The target is acylphosphatase from Propionibacterium sp. oral taxon 192.

Target sequence: MGEVRGVRVLVGGRVQGVGFRWSTLHRAEALGLTGWVRNLPDGHVEVLAHGEAAVIDAFVEWLREGPRWAQVRELRVYAVPHDPGLIGFTVR

Starting minibinder: HRREDLEVVPPAPDGDEAAGLPPRARARFDLDAEPPTATLTMTVYGPGGERLREFTATVAHVVDRPEAINDALDYAFFLADRWVDAR

The two are predicted to dock like this:
């Protein structure tokens, strides 16, 4: 059983309106992660995710690339405390 | 009736020559509908520019939810990506 981690990720580039949020949901659900993804007004995509540390690391590496038509030019990762109130993974 | 078209063409990824042409999406608004709607049509192209697949989706509340079009575009691109992966 691995350590549980939380991350907040800011993704920049050509990342809104290109399938990023729904692809993130699809990937996160396949990985069993909890959290959410949303578009920010400044053009970033913000992702909050909690899960096993190794799974979180893999998820972050996926976010660095993104879906087929996204162009990720910036990825910032912040550790966050576990939020036990988060159930499932949603698009906001 | 007002009908406005919105055309979206994302740039091709760097170094991804096998991906083919990027999808094109158009939105047609029906602001007299109750609630107001937009119909998105997204076309996926092959490497030679041939039309491979078309996705159509209608979203409502496009006046009350300014983000509705962007949400629909996001979902349409996701579906196109899944379809390409499944081929």
């Amino acid at each position: 059983m691995g350590e549980v981690r939380g991350v907040r990720v800011l993704v920049g580039g050509r990342v809104q309106g290109v399938g990023f949020r729904w692809s993130t949901l699809h990937r996160a659900e396949a990985l069993g992660l909890t959290g959410w993804v949303r578009n920010l007004p400044d053009g970033h995509v913000e992702v909050l995710a909690h899960g096993e540390a190794a799974v979180i690391d893999a998820f972050v590496e996926w976010l660095r690339e993104g879906p087929r038509w996204a162009q990720v030019r910036e990825l910032r990762v912040y550790a966050v405390p576990h939020d036990p109130g988060l159930i499932g993974f949603t698009v906001r | 009736h007002r009908r406005e078209d919105l055309e979206v063409v994302p740039p091709a990824p760097d170094g991804d020559e096998a991906a083919g042409l990027p999808p094109r999406a158009r939105a047609r608004f029906d602001l007299d509908a109750e609630p107001p709607t937009a119909t998105l049509t997204m076309t996926v192209y092959g490497p030679g520019g041939e039309r491979l697949r078309e996705f159509t989706a209608t979203v409502a509340h496009v006046v009350d939810r300014p983000e509705a079009i962007n949400d629909a575009l996001d979902y349409a691109f996701f579906l196109a990506d899944r379809w390409v992966d499944a081929r």

All structures and binding changes here are computed predictions, not measurements.

## Round 1: D74S and F78S

Binder D74 hydrogen-bonds to the target backbone from G19 to W22 and forms a salt bridge with R21, while binder F78 rests against target W22, S23 and H26. What is the binding consequence of D74S with F78S?

Predicted binding is greatly reduced, and no reliable pose emerges. Serine probably replaces neither the carboxylate nor the ring, though the two effects cannot be separated.

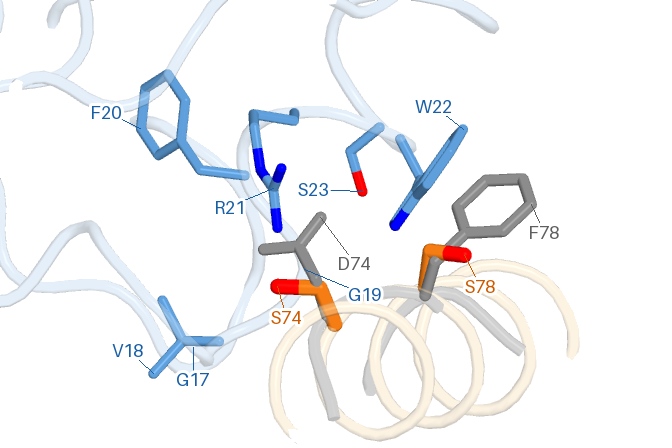
D74S and F78S (old side chains gray, new orange) beside target G17 to S23 (blue). In every panel, a dashed line is a polar contact in that particular model; the text follows the consensus of the predictions, so the two can differ.

## Round 2: P11Y

P11, in a binder loop, leans on target R14. Does P11Y tighten or loosen the complex?

Neither: modelled binding is about the same, and the parent sequence stays. Tyrosine only grazes target R14 and G17, so its larger surface seems to go unused.

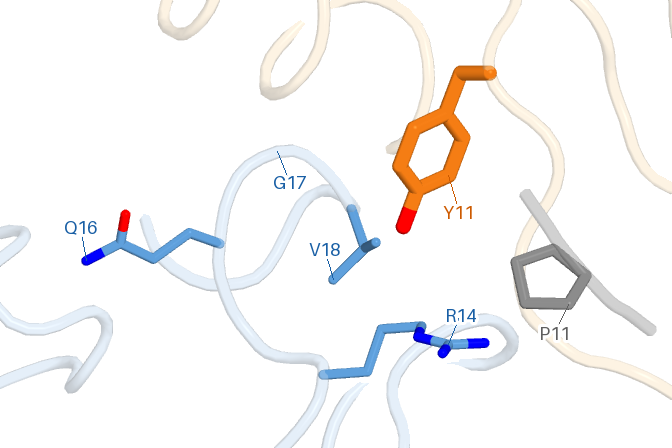
P11Y near target R14 and G17, with the old binder overlaid on the new pose.

## Round 3: D74A and D85S

On the binder helix, D74 holds the target backbone around G19, and D85 pairs with target R68. What is the expected effect of D74A with D85S?

They are expected to diminish binding sharply, leaving the pose uncertain. Both remove a negative charge facing a target arginine, so either could contribute.

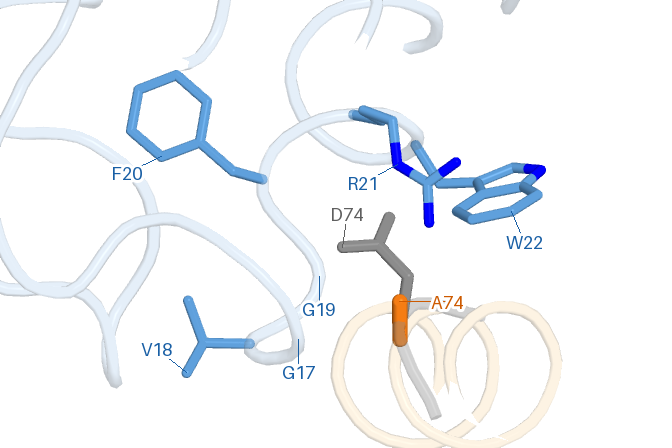
D74A beside target G17 to W22.

## Round 4: P11A and F77Q

Binder P11 meets target R14, and F77 on the binder helix lies against target V18 and W69. How do P11A and F77Q affect recognition?

Predicted recognition suffers badly, and the binder cannot be placed reliably. Polar glutamine plausibly suits this hydrophobic patch poorly, although P11A may share the blame.

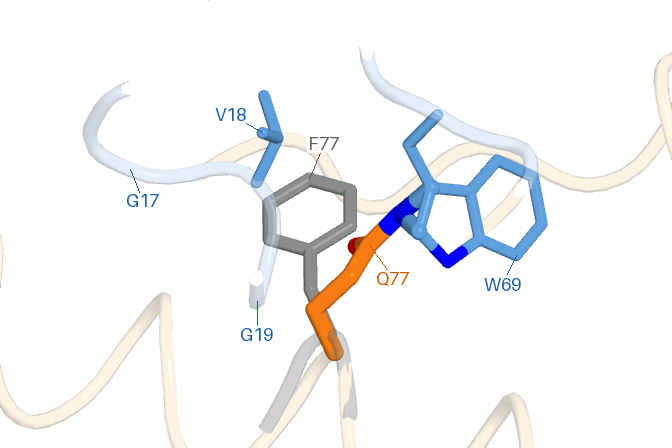
F77Q beside target V18 and W69.

## Round 5: P13R

Binder loop residue P13 brushes target R68 and Q71. What does P13R mean for binding?

Computed binding is essentially unaltered, and the mutation is not kept. Arginine finds no lasting partner, while binder P11 and D81 lose touch with target R14 and W69, respectively. These contacts appear dispensable.

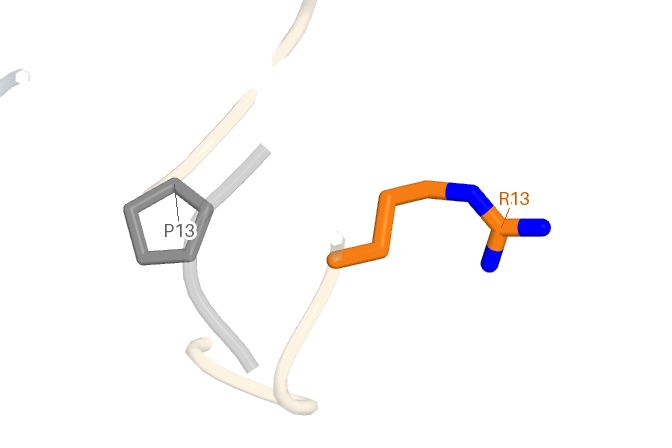
P13R, with the old binder overlaid on the new pose and no target residue close enough to draw.

## Round 6: D81P

D81 on the binder helix forms a salt bridge with target R68 and touches W69. Does D81P tighten or loosen the complex?

It greatly loosens the modelled complex, leaving no dependable pose. Proline removes the charge and, lacking a backbone NH, probably disrupts the helix too.

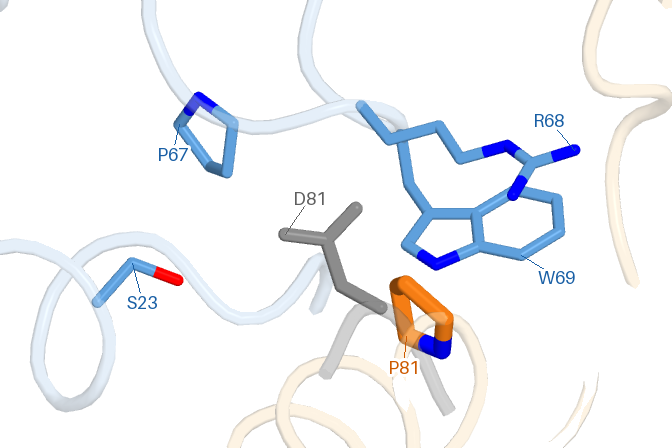
D81P near target P67, R68 and W69.

## Round 7: D74Q

Binder D74 engages both the target's G19 to W22 backbone and its R21 side chain. What should we expect from D74Q alone?

Binding is expected to fall steeply, and no convincing pose is found. Longer, neutral glutamine likely cannot replace a compact anion nestled among backbone NH groups. The serine and alanine variants fit this reading.

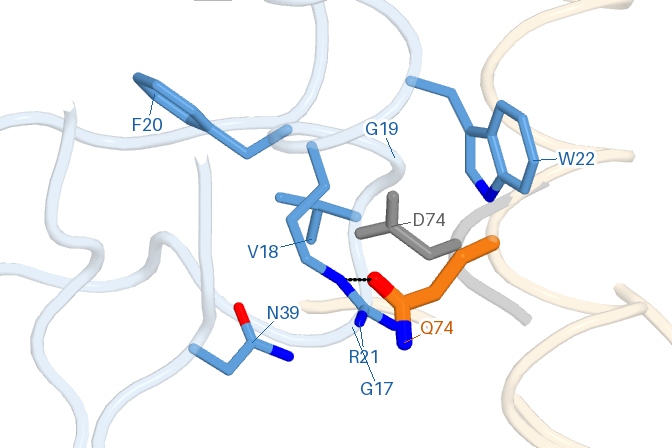
D74Q beside target G17 to W22 and N39.

## Round 8: D71T and R82M

On the binder helix, D71 pairs with target R21, and R82 lies against target H26. How does recognition respond to D71T with R82M?

Predicted recognition looks much the same, so the parent sequence stands. Both new residues only skim those partners, while binder N70 gains a hydrogen bond to the target G17 backbone. The original contacts may be minor, or their loss offset.

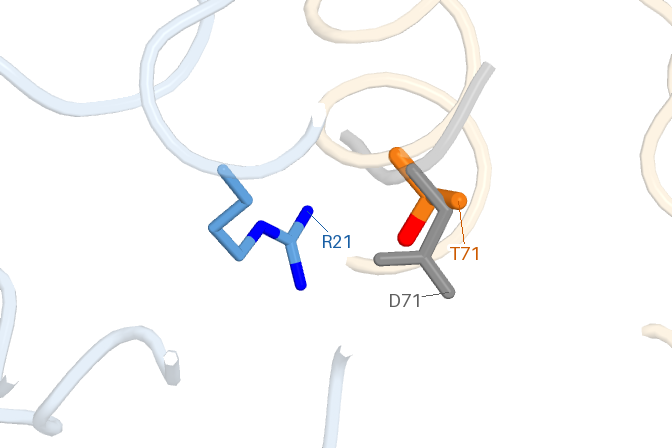
D71T beside target R21.

## Round 9: V9N and N70V

Binder loop residue V9 grazes target R14, and helix residue N70 lightly touches target Q16, G17, R21 and N39. What follows for binding from V9N with N70V?

Predicted binding is enhanced, and both mutations enter the parent sequence. Binder N9 has no stable contact, V70 skims target G17, R21 and N39, and binder P13 settles against target Q71. Such modest changes neither explain the gain well nor show which mutation matters.

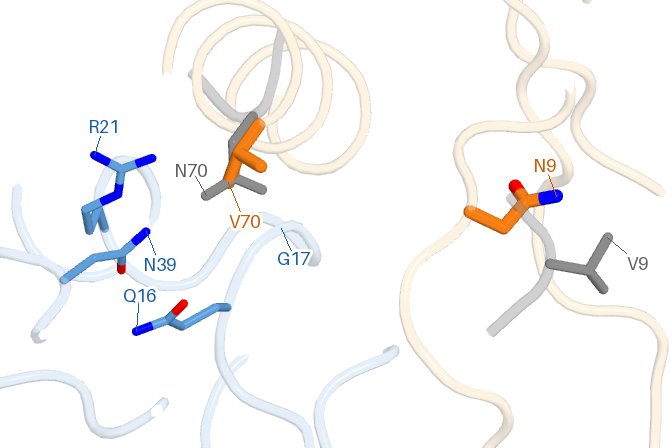
N70V and V9N, with target Q16, G17, R21 and N39.

## Round 10: L73K and F78M

On the binder helix, L73 covers target G17, and F78 spans target W22, S23 and H26. Do L73K and F78M tighten or loosen the complex?

They loosen the modelled complex greatly. Lysine still meets G17, while methionine keeps W22 and H26 but misses S23. Adding a charge at a close contact and losing a broad ring could both be costly.

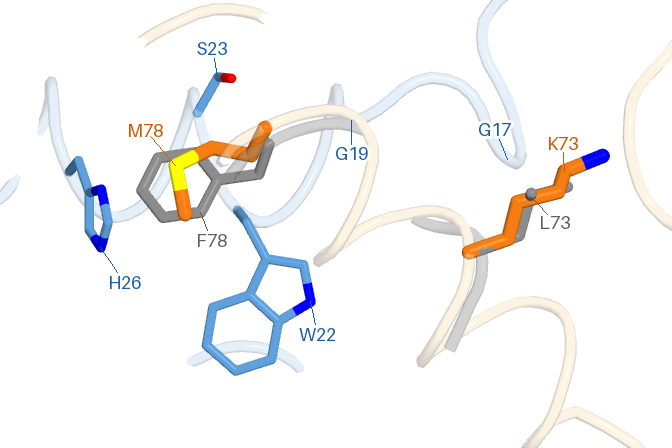
F78M and L73K near target G17, W22, S23 and H26.

## Round 11: L73H and F77H

Binder L73 and F77 present nonpolar faces to target G17, V18 and W69. What effect is expected from L73H with F77H?

They are expected to diminish binding severely. Binder H77 retains V18 and W69, but H73 hardly reaches G17, and binder D74 loses hydrogen bonds to the target R21 and W22 backbone. The more polar rings may seat the helix less well.

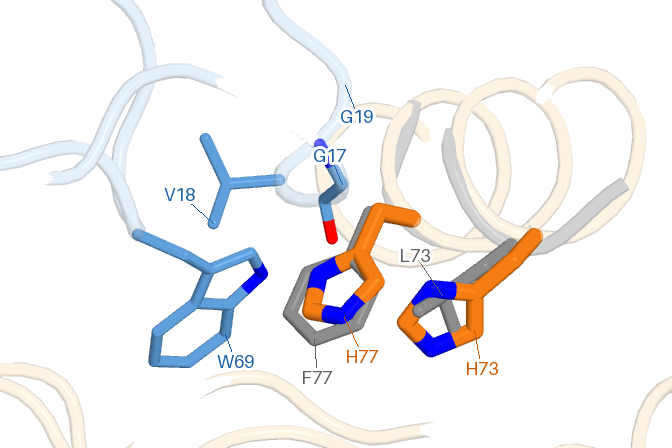
F77H and L73H near target G17, V18 and W69.

## Round 12: D14A and L73F

Binder loop residue D14 brushes target Q71, and binder L73 sits against target G17. What do D14A and L73F do to recognition?

Predicted recognition suffers. Both positions keep their partners, but binder P13 leaves target Q71 and binder D74 loses its hydrogen bond to target W22. The bulkier ring may shift the helix, though D14A could also matter.

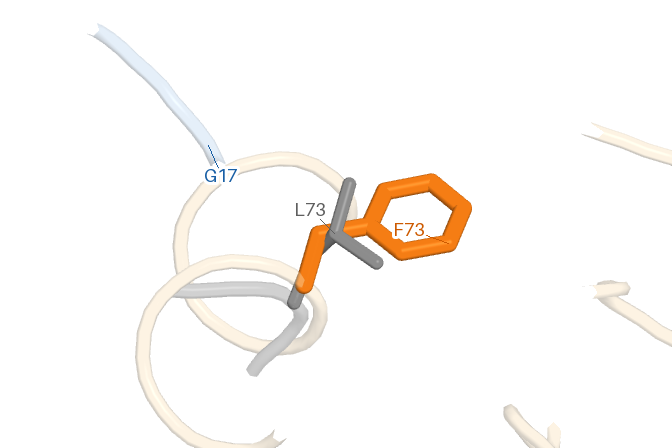
L73F beside target G17.

## Round 13: P10F and D81L

In the parent sequence, loop residue P10 contacts target V18, and D81 pairs with target R68. What is the binding consequence of P10F with D81L?

Computed binding is much reduced, despite new contacts. Binder F10 meets target R14, and binder L81 lies against target P67, R68 and W69. Nonpolar contact may not repay the lost salt bridge, although the loop mutation could contribute.

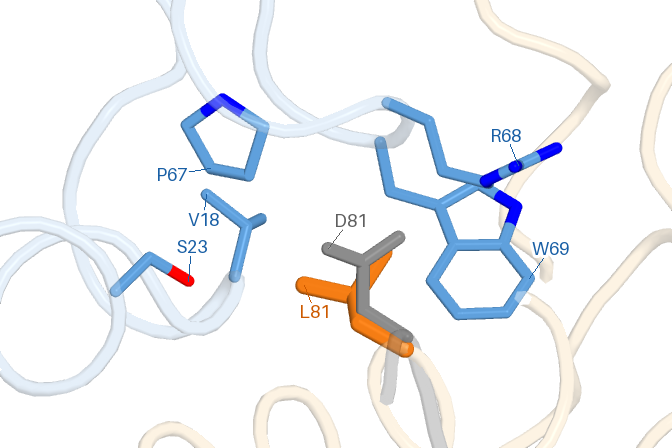
D81L near target P67, R68 and W69.

## Round 14: L73F and R82E

Binder L73 rests on target G17, and binder R82 just reaches target H26. Do L73F and R82E make the complex tighter or looser?

The modelled complex is far looser. Binder F73 keeps G17 and E82 hydrogen-bonds to H26, but the contacts lost in round 12 vanish again. The steeper drop hints that R82E adds a penalty, which its contacts do not explain.

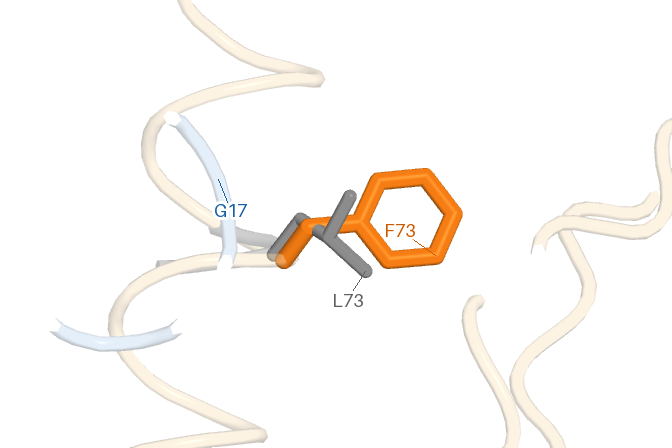
L73F next to target G17.

## Round 15: Y75K

Y75 on the binder helix lies against target W22. What is Y75K expected to do?

It is expected to weaken binding greatly. Lysine still contacts W22, but binder D74 loses its hydrogen bond to that residue and binder P13 leaves target Q71. A flexible, charged chain probably complements tryptophan less well than an aromatic ring.

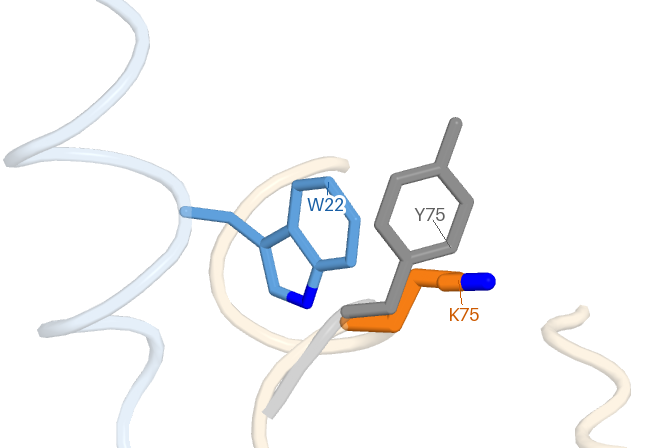
Y75K beside target W22.

## Round 16: A76L

A76 on the binder helix makes no consistent target contact. How does A76L affect recognition?

Predicted recognition improves, and the mutation is kept. Leucine also lacks a lasting target partner, and binder D74 loses its salt bridge to target R21, so the contacts do not explain the gain. Leucine might steady the binder's own fold.

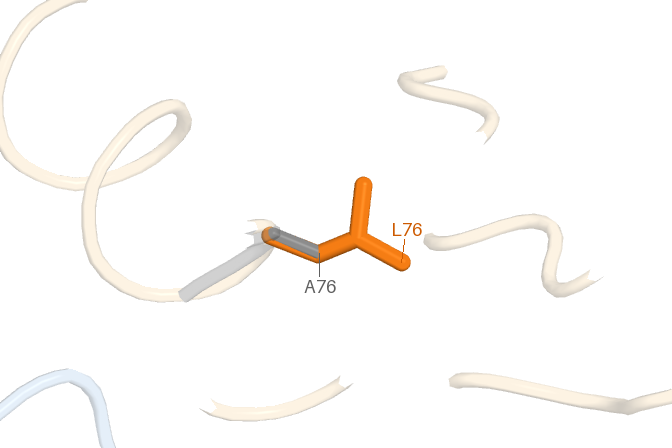
A76L, with no target residue close enough to draw.

## What does this target want from a binder?

The best design carries V9N, N70V and A76L. It has a confidently modelled interface and is predicted to bind far better than the starting design.

Final sequence: HRREDLEVNPPAPDGDEAAGLPPRARARFDLDAEPPTATLTMTVYGPGGERLREFTATVAHVVDRPEAIVDALDYLFFLADRWVDAR

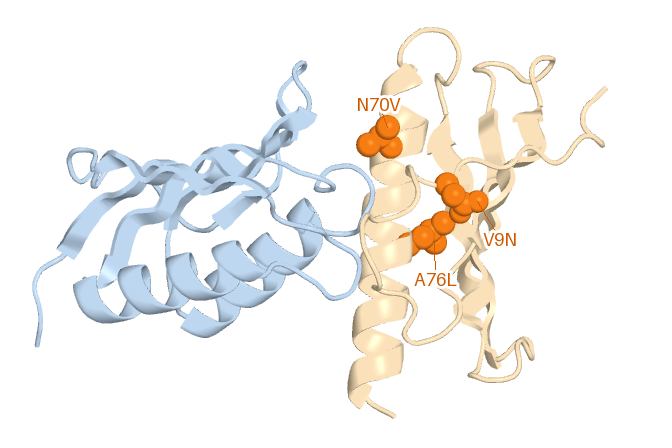
The final complex, with the target pale blue, the binder pale orange and the mutated side chains as orange spheres.

The predictions favor a helix anchored by aspartate at binder position 74, facing the target's G19 to W22 backbone. Those hydrogen bonds seem more important than its salt bridge, which the best design lacks. They also favor aromatic binder residues: Y75 and F78 around target W22, and F77 against target V18 and W69. Binder L73 suits target G17, and acidic D81 and D85 complement target R68. The evidence for binder positions 73, 77, 78 and 85 comes only from paired mutations.

The predictions argue against neutralising binder D74, or placing lysine at 75 or proline at 81. Binder loop positions 11 and 13 tolerate the single mutations tried, and the predicted gains come from positions with little direct target contact.